The site on this TIGR03668 family PPOX class F420-dependent oxidoreductase posed a problem of mixed chemistry: acidic, basic and aliphatic side chains lay close together across loops, strands and helices, and a nanobody had to accommodate them all.

Target sequence: MGTANLDIAVIDAGLRRRIARVRVGHFATSEGRIPSVVPVCFVLLGETVYQAIDGKPKSVDPAQLRRVKNVRANPNAALLVDHYVEEWRRLWYVLLRGTARIVDAGTEQRRAIIALRKKYSQYRTTVPLPLDALVIAIDVRQLRHWRASSAGRGRARRPGRPA

Starting nanobody: EVQLVESGGGLVQAGESLRLSCAASGSIIDDASAGWYRQPPGKQREGVAAIFASGNTIYAESVKGRFAISKANAKNTVYLQMNSLRPEDTAVYYCKVSYEIDDYWGQGTQVTVSS

Computed backbone of the complex, before any changes:
Amino acid sequence: MGTANLDIAVIDAGLRRRIARVRVGHFATSEGRIPSVVPVCFVLLGETVYQAIDGKPKSVDPAQLRRVKNVRANPNAALLVDHYVEEWRRLWYVLLRGTARIVDAGTEQRRAIIALRKKYSQYRTTVPLPLDALVIAIDVRQLRHWRASSAGRGRARRPGRPA
Amino acid sequence: EVQLVESGGGLVQAGESLRLSCAASGSIIDDASAGWYRQPPGKQREGVAAIFASGNTIYAESVKGRFAISKANAKNTVYLQMNSLRPEDTAVYYCKVSYEIDDYWGQGTQVTVSS
Repeated sequence: MGTANLDIAVIDAGLRRRIARVRVGHFATSEGRIPSVVPVCFVLLGETVYQAIDGKPKSVDPAQLRRVKNVRANPNAALLVDHYVEEWRRLWYVLLRGTARIVDAGTEQRRAIIALRKKYSQYRTTVPLPLDALVIAIDVRQLRHWRASSAGRGRARRPGRPA
Repeated sequence: EVQLVESGGGLVQAGESLRLSCAASGSIIDDASAGWYRQPPGKQREGVAAIFASGNTIYAESVKGRFAISKANAKNTVYLQMNSLRPEDTAVYYCKVSYEIDDYWGQGTQVTVSS
């Protein structure tokens, strides 16, 4: 059947800062039946997540080719951003779902690449990211934010704890 | 620092239309995503419509076909056209603009729809 009834994503300032500090997201795509999940460097600008393909025209990682092919065939995509530590009460994740698209020209491409080079010094040094690199954008339509932080669970009542 | 000024709210009867405006200081709307959110009396703030930097739009199911979000980049303004208003659309409406890593919110404008 058709579209599920979906709420518009709300990314507040606290959530934005939490997402921005994570260095690796897990980018999910498919052409319809076979899922692909790969780790990516990313940046969130406005309500859009950006990543870049390293720009090598003839020698690309098959996963990089796969994610481009998948986006062109099926724009539904997701990025999982998570925080795993052994202290499980500090676990959290954000699942960002939306419409992916290829950005290969214009000011949006340049701004995305500049922001990526700012977040990852490696894109300015050891793995230079050219200003004409292919960019994948995800317009974030939905999100799910889960945190373990409010509780050791058994104490999930809102205690009026002093600061 | 970008400031947002909403206008266009007011009291209307069911079935009427209103157009909300959100003017931003500074020329950021072209490269920004923007949205309208509302807080009905006694309820949590909820998303109404959003427009991405790409120009793509999304709407809450309760307003699809009745509301339209748009950007006028030359005027640095975001609009929400609200048609066929219903009493349940009564709320304070807030504009949000997300530019780069920052979010900006307006002060809110009251929309009241009487039956």

All structures were modelled, and changes in binding were judged by prediction rather than at the bench. Numbering ran sequentially along each chain, without an antibody scheme. Every change was made in the nanobody, on the current lead, which was initially the starting design.

Candidate 1 carried F52T/D102G. In CDR2, F52 had rested against target E47, D139 and V140, while D102 in CDR3 had no steady partner. The predicted effect was strongly negative, and no reliable binding mode emerged. Threonine probably covered too little of the surface beneath the ring, although glycine may also have loosened CDR3.

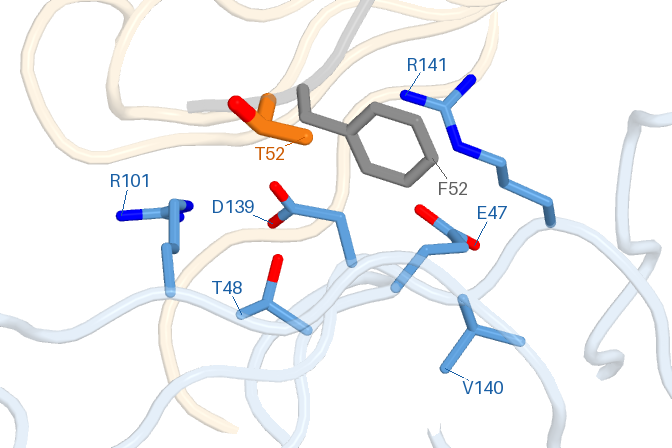
F52T near target E47, D139 and V140, with the old side chain gray, the new one orange and target residues blue. Throughout, dashed lines are the polar contacts of just the one model drawn; some don't hold up in repeat predictions, and the text doesn't count them.

Candidate 2 combined F52V/D103I, replacing the same ring and a CDR3 aspartate that had formed a salt bridge with target R16 near the like-charged E47. The predicted effect was again strongly negative, leaving the placement uncertain. Lost ring surface, lost charge pairing or both could have been responsible.

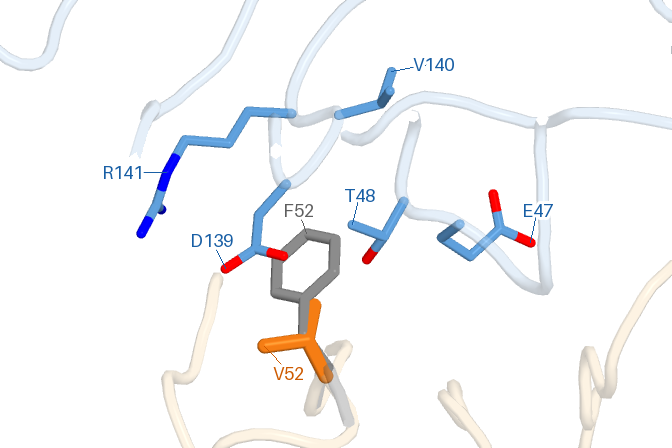
F52V, laid onto the earlier design's pose, near target E47, D139 and V140.

In candidate 3, F52W/N56M altered the ring together with a CDR2 asparagine that had hydrogen-bonded to target D139. A large negative effect was predicted, without a dependable complex. Tryptophan may have been too bulky, and methionine could not replace the amide as a donor.

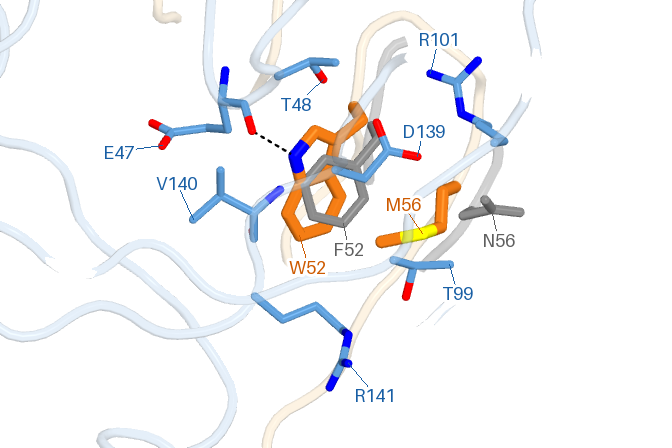
F52W/N56M near target E47, D139, V140 and R141.

Candidate 4 introduced D31E/S98N. D31 in CDR1 had touched target R111, and S98 in CDR3 had lain against target G46 and E47, hydrogen-bonding to the latter. The predicted effect was sharply negative, and the nanobody could not be placed with confidence. Both side chains grew, and crowding beside the target loop was one possible cause.

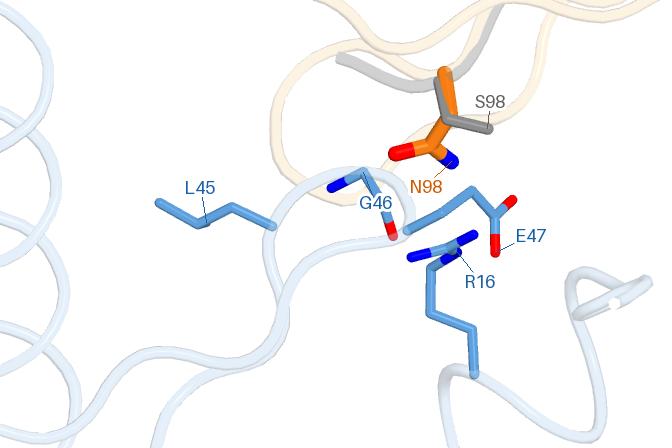
S98N near target R16, G46 and E47.

F52Y/E100Y defined candidate 5. Besides the ring over target E47, D139 and V140, it changed CDR3 residue E100, which had shared a backbone hydrogen bond with target G46 and a salt bridge with R111. The predicted effect proved strongly negative, with no trustworthy arrangement of the chains. The added hydroxyl at 52 could not be separated from the exchange of charge for bulk at 100.

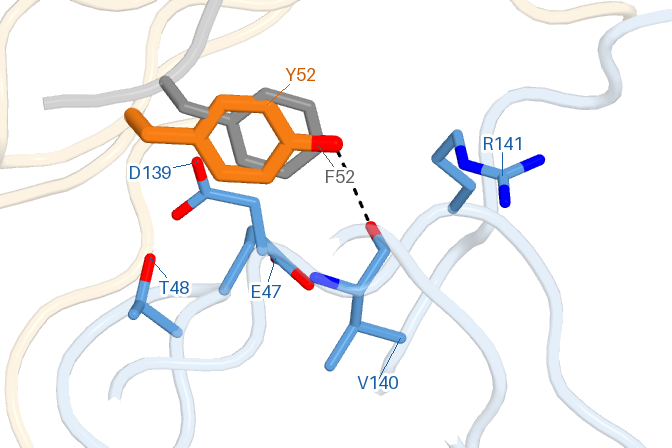
F52Y near target E47, D139 and V140.

Candidate 6 carried I58H/I101V. I58 in CDR2 had lain against target I8 and R141, and I101 in CDR3 had only grazed target R16, L44 and L45. The predicted effect was positive, making this the current lead. H58 kept the packing and added a hydrogen bond to the backbone of target D7, while V101 stayed peripheral. The new bond plausibly helped, though neither change was tested alone.

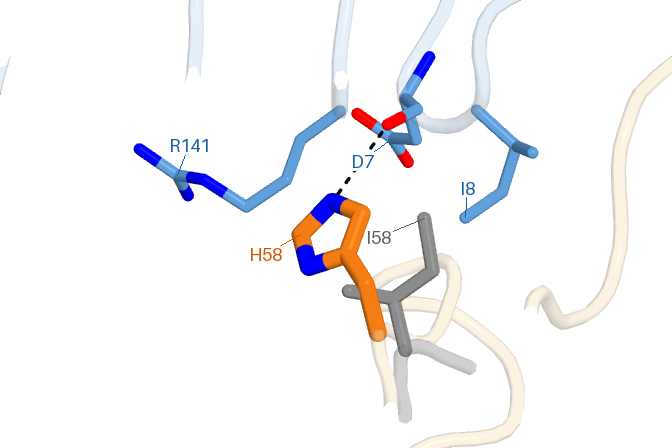
I58H near target D7, I8 and R141.

Candidate 7 brought in D31L/A50I, where D31 had touched target R111 and A50 in CDR2 had scarcely reached target I8. A positive effect was predicted, and both changes entered the current lead. L31 made a backbone hydrogen bond to target R111, and I50 nestled against target I8 and E47. The larger aliphatic group may have filled space that alanine left open, but the credit could not be divided.

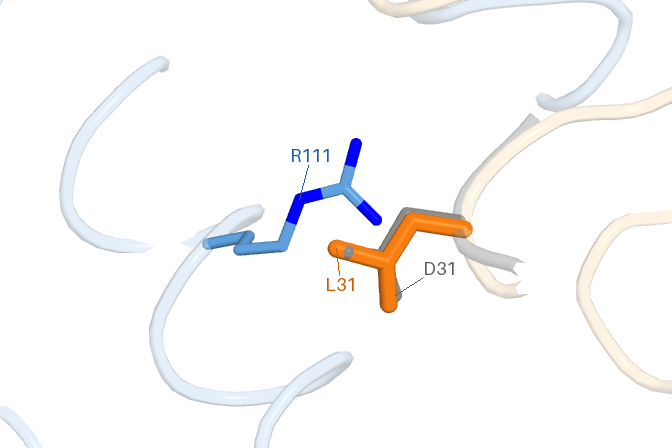
D31L beside target R111.

In candidate 8, S33H/S98R replaced serines that had flanked target E47, with S33 in CDR1 bonding to its backbone and S98 also bonding to that residue. The predicted effect was strongly negative, and no credible docking was found. Although arginine could in principle pair with glutamate, the larger side chains probably lacked room.

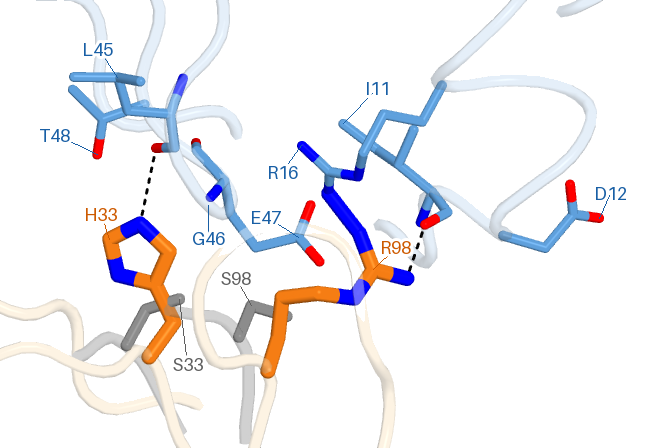
S33H/S98R near target R16, G46 and E47.

Candidate 9 tested I50E/D103L, removing the isoleucine against target I8 and E47 and the aspartate paired with target R16. The predicted effect was heavily negative. E50 still touched target I8 but brought a like charge close to E47, and L103 lay against target D12. Nanobody S98 gained a hydrogen bond to target R16, while nanobody E61 and K96 lost bonds to target D7 and I11, respectively. Repulsion and the missing salt bridge likely both contributed.

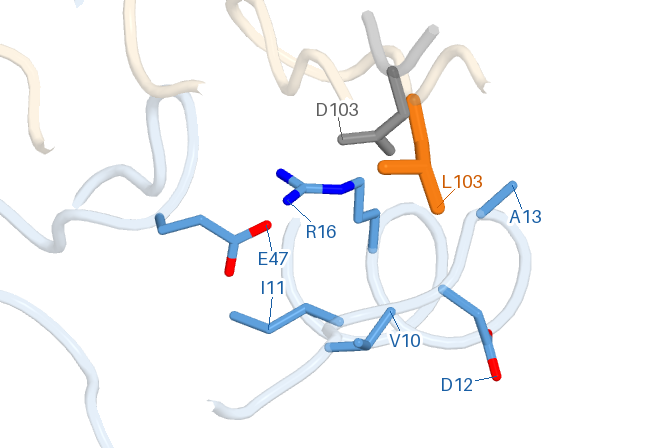
D103L near target D12, R16 and E47.

Candidate 10 carried H58D/K96F. H58 had lain against target I8 and R141, while K96 in CDR3 had bonded to the target I11 backbone and formed a salt bridge with E47, close to the like-charged R16. The predicted effect was strongly negative, with the binding mode unresolved. Phenylalanine could make neither of the lysine's polar interactions, and aspartate may have fitted poorly near target D7.

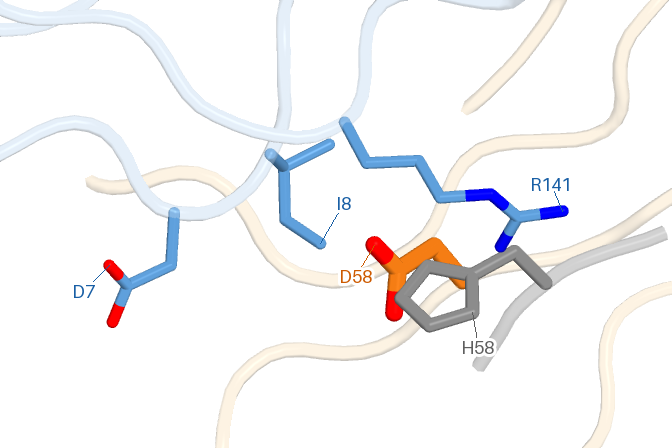
H58D near target D7, I8 and R141.

With F52M/S98T, candidate 11 changed the ring over target E47, D139 and V140 and the serine against target G46 and E47. A large negative effect was predicted, and the complex was poorly defined. Methionine lacked a flat face and threonine added a branch, so shape may have mattered even where polarity was similar.

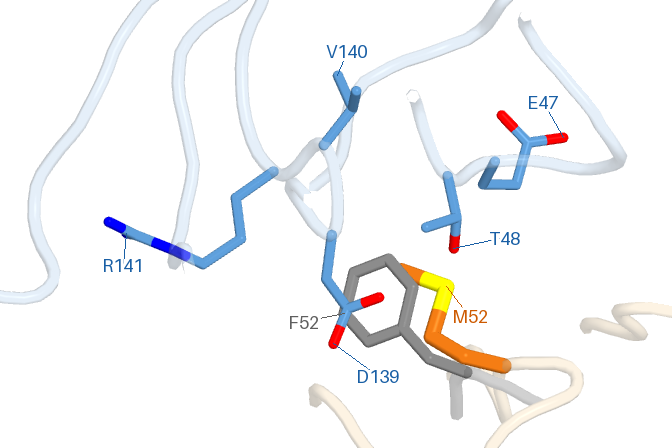
F52M near target E47, D139 and V140.

Candidate 12 combined I50V/S54G. I50 had contacted target I8 and E47, and S54 in CDR2 had hydrogen-bonded to target D139. The predicted effect was neutral, and the current lead was retained. V50 kept only the target I8 contact, G54 brushed target R101 and E108, and nanobody L31 gained contact with target T107. The serine's bond thus appeared dispensable in this combination.

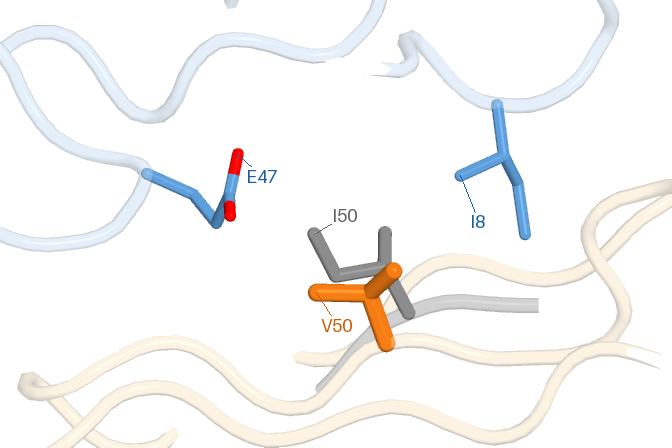
I50V near target I8 and E47.

Candidate 13 introduced L31Y/S98P, where L31 had bonded through its backbone to target R111 and S98 had bonded to target E47. The predicted effect was negative. Y31 kept its bond and spread over target T107, E108 and R111, whereas P98 touched only target G46. Nanobody S33 exchanged its packing and backbone bond at target E47 for another hydrogen bond to that residue, S54 met target R101, and N56 lost its bond to target D139. Disturbed polar contacts apparently outweighed the added surface.

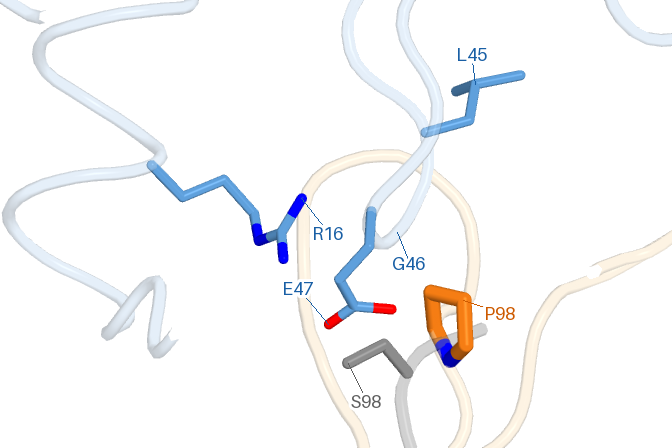
S98P near target G46 and E47.

In candidate 14, F52R/D103T replaced the ring against target E47, D139 and V140 and the salt-bridge partner of target R16. The predicted effect was strongly negative, yielding no reliable placement. Nearby target acids might have suited arginine, but this seemingly did not offset losing the ring and the aspartate.

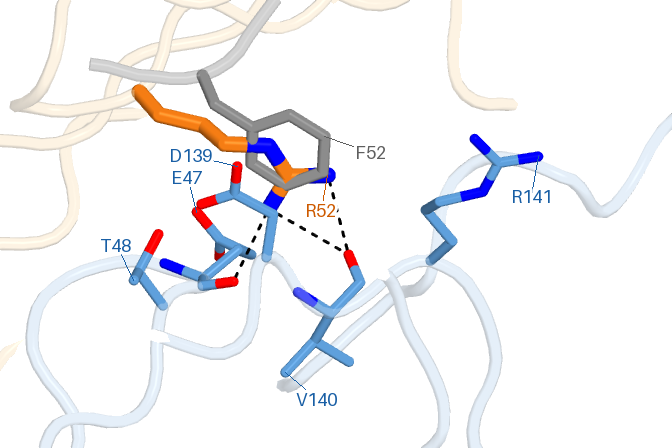
F52R near target E47, D139 and R141.

Candidate 15 carried S33G/I50A, trimming residues that had both touched target E47, with I50 also meeting target I8. A large negative effect was predicted, and the orientation became uncertain. Because earlier designs had docked with A50, suspicion fell on losing the serine's packing and hydrogen bond, alone or together with the smaller residue at 50.

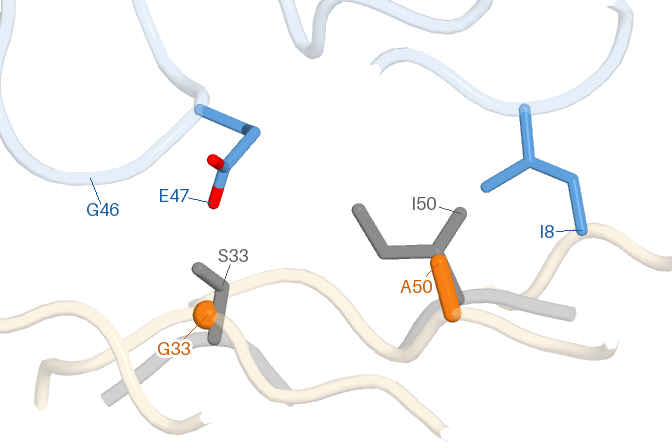
S33G/I50A near target I8, G46 and E47.

Y59I/S98Q made up candidate 16. Y59 in CDR2 had only skimmed target D7 and I8, while S98 had sat against target G46 and E47. The predicted effect was strongly negative. I59 remained marginal, Q98 kept the packing and hydrogen-bonded to target R16 and E47, and nanobody A60 reached target I8. These contacts did not explain the decline.

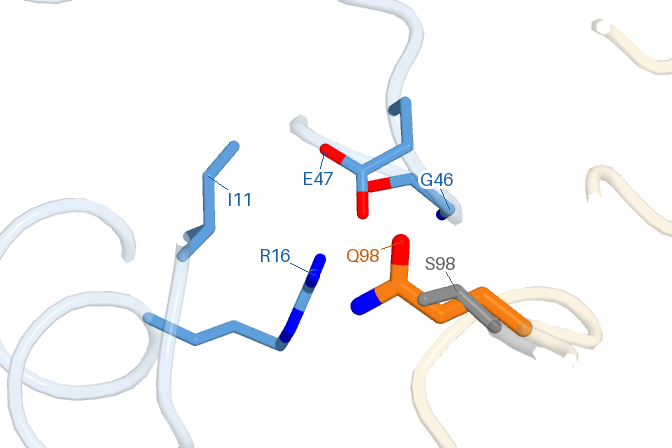
S98Q near target R16, G46 and E47.

Candidate 17 paired L31G/Y59S, replacing the residue whose backbone had bonded to target R111 and the tyrosine at the fringe of target D7 and I8. The predicted effect was positive, and this became the current lead. G31 and S59 made only glancing contact, while H58 gained a hydrogen bond to target D7. Nanobody Y37 and E61 lost bonds to target A9 and D7, respectively, and E100 lost its salt bridge with target R111. The contacts offered no clear reason for the gain.

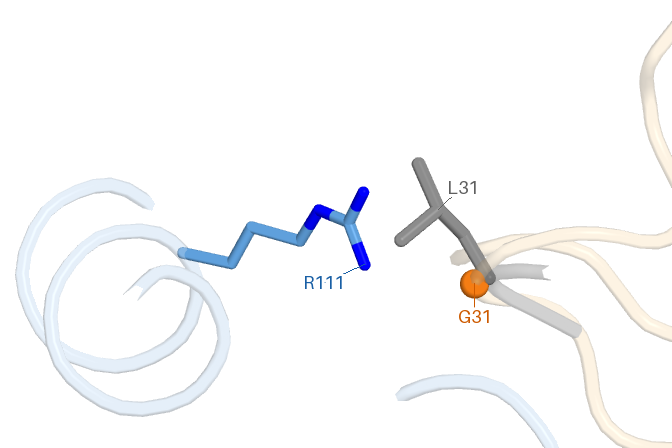
L31G beside target R111.

Candidate 17 was the best design overall. It differed from the start by D31G/A50I/I58H/Y59S/I101V, and its confidently modelled interface was predicted to be far better.

Final nanobody: EVQLVESGGGLVQAGESLRLSCAASGSIIDGASAGWYRQPPGKQREGVAIIFASGNTHSAESVKGRFAISKANAKNTVYLQMNSLRPEDTAVYYCKVSYEVDDYWGQGTQVTVSS

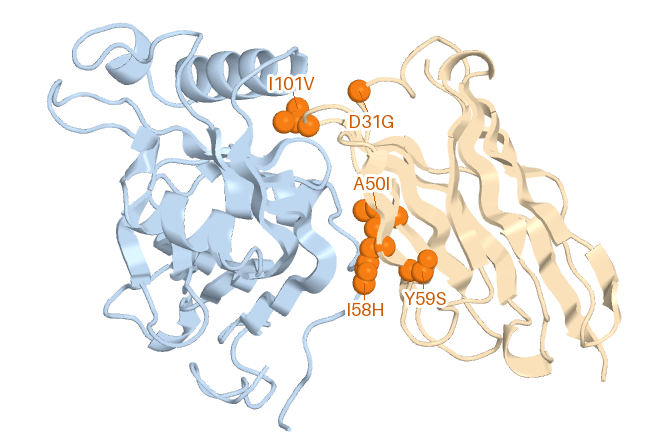
The whole final complex, with the target pale blue, the nanobody pale orange and the side chains that differ from the start as orange spheres.

The predictions favored a nanobody built around target E47, with small serines at 33 and 98, lysine at 96 for a salt bridge, and phenylalanine at 52 extending across target D139, V140 and R141. Nanobody D103 paired with target R16, the E100 backbone with target G46, and N56 and the apparently less critical S54 with target D139. The target's N-terminal loop was best served by isoleucine or valine at 50, histidine at 58, and framework aromatics Y37 and W105 against target V10. Positions 31 and 59 needed no bulk.

The predictions argued against replacing F52, enlarging or removing the serines at 33 and 98, placing an acid at 50 or 58, and removing the charges at 96 and 103. Since changes were always made in pairs, these preferences remained inferences rather than isolated effects.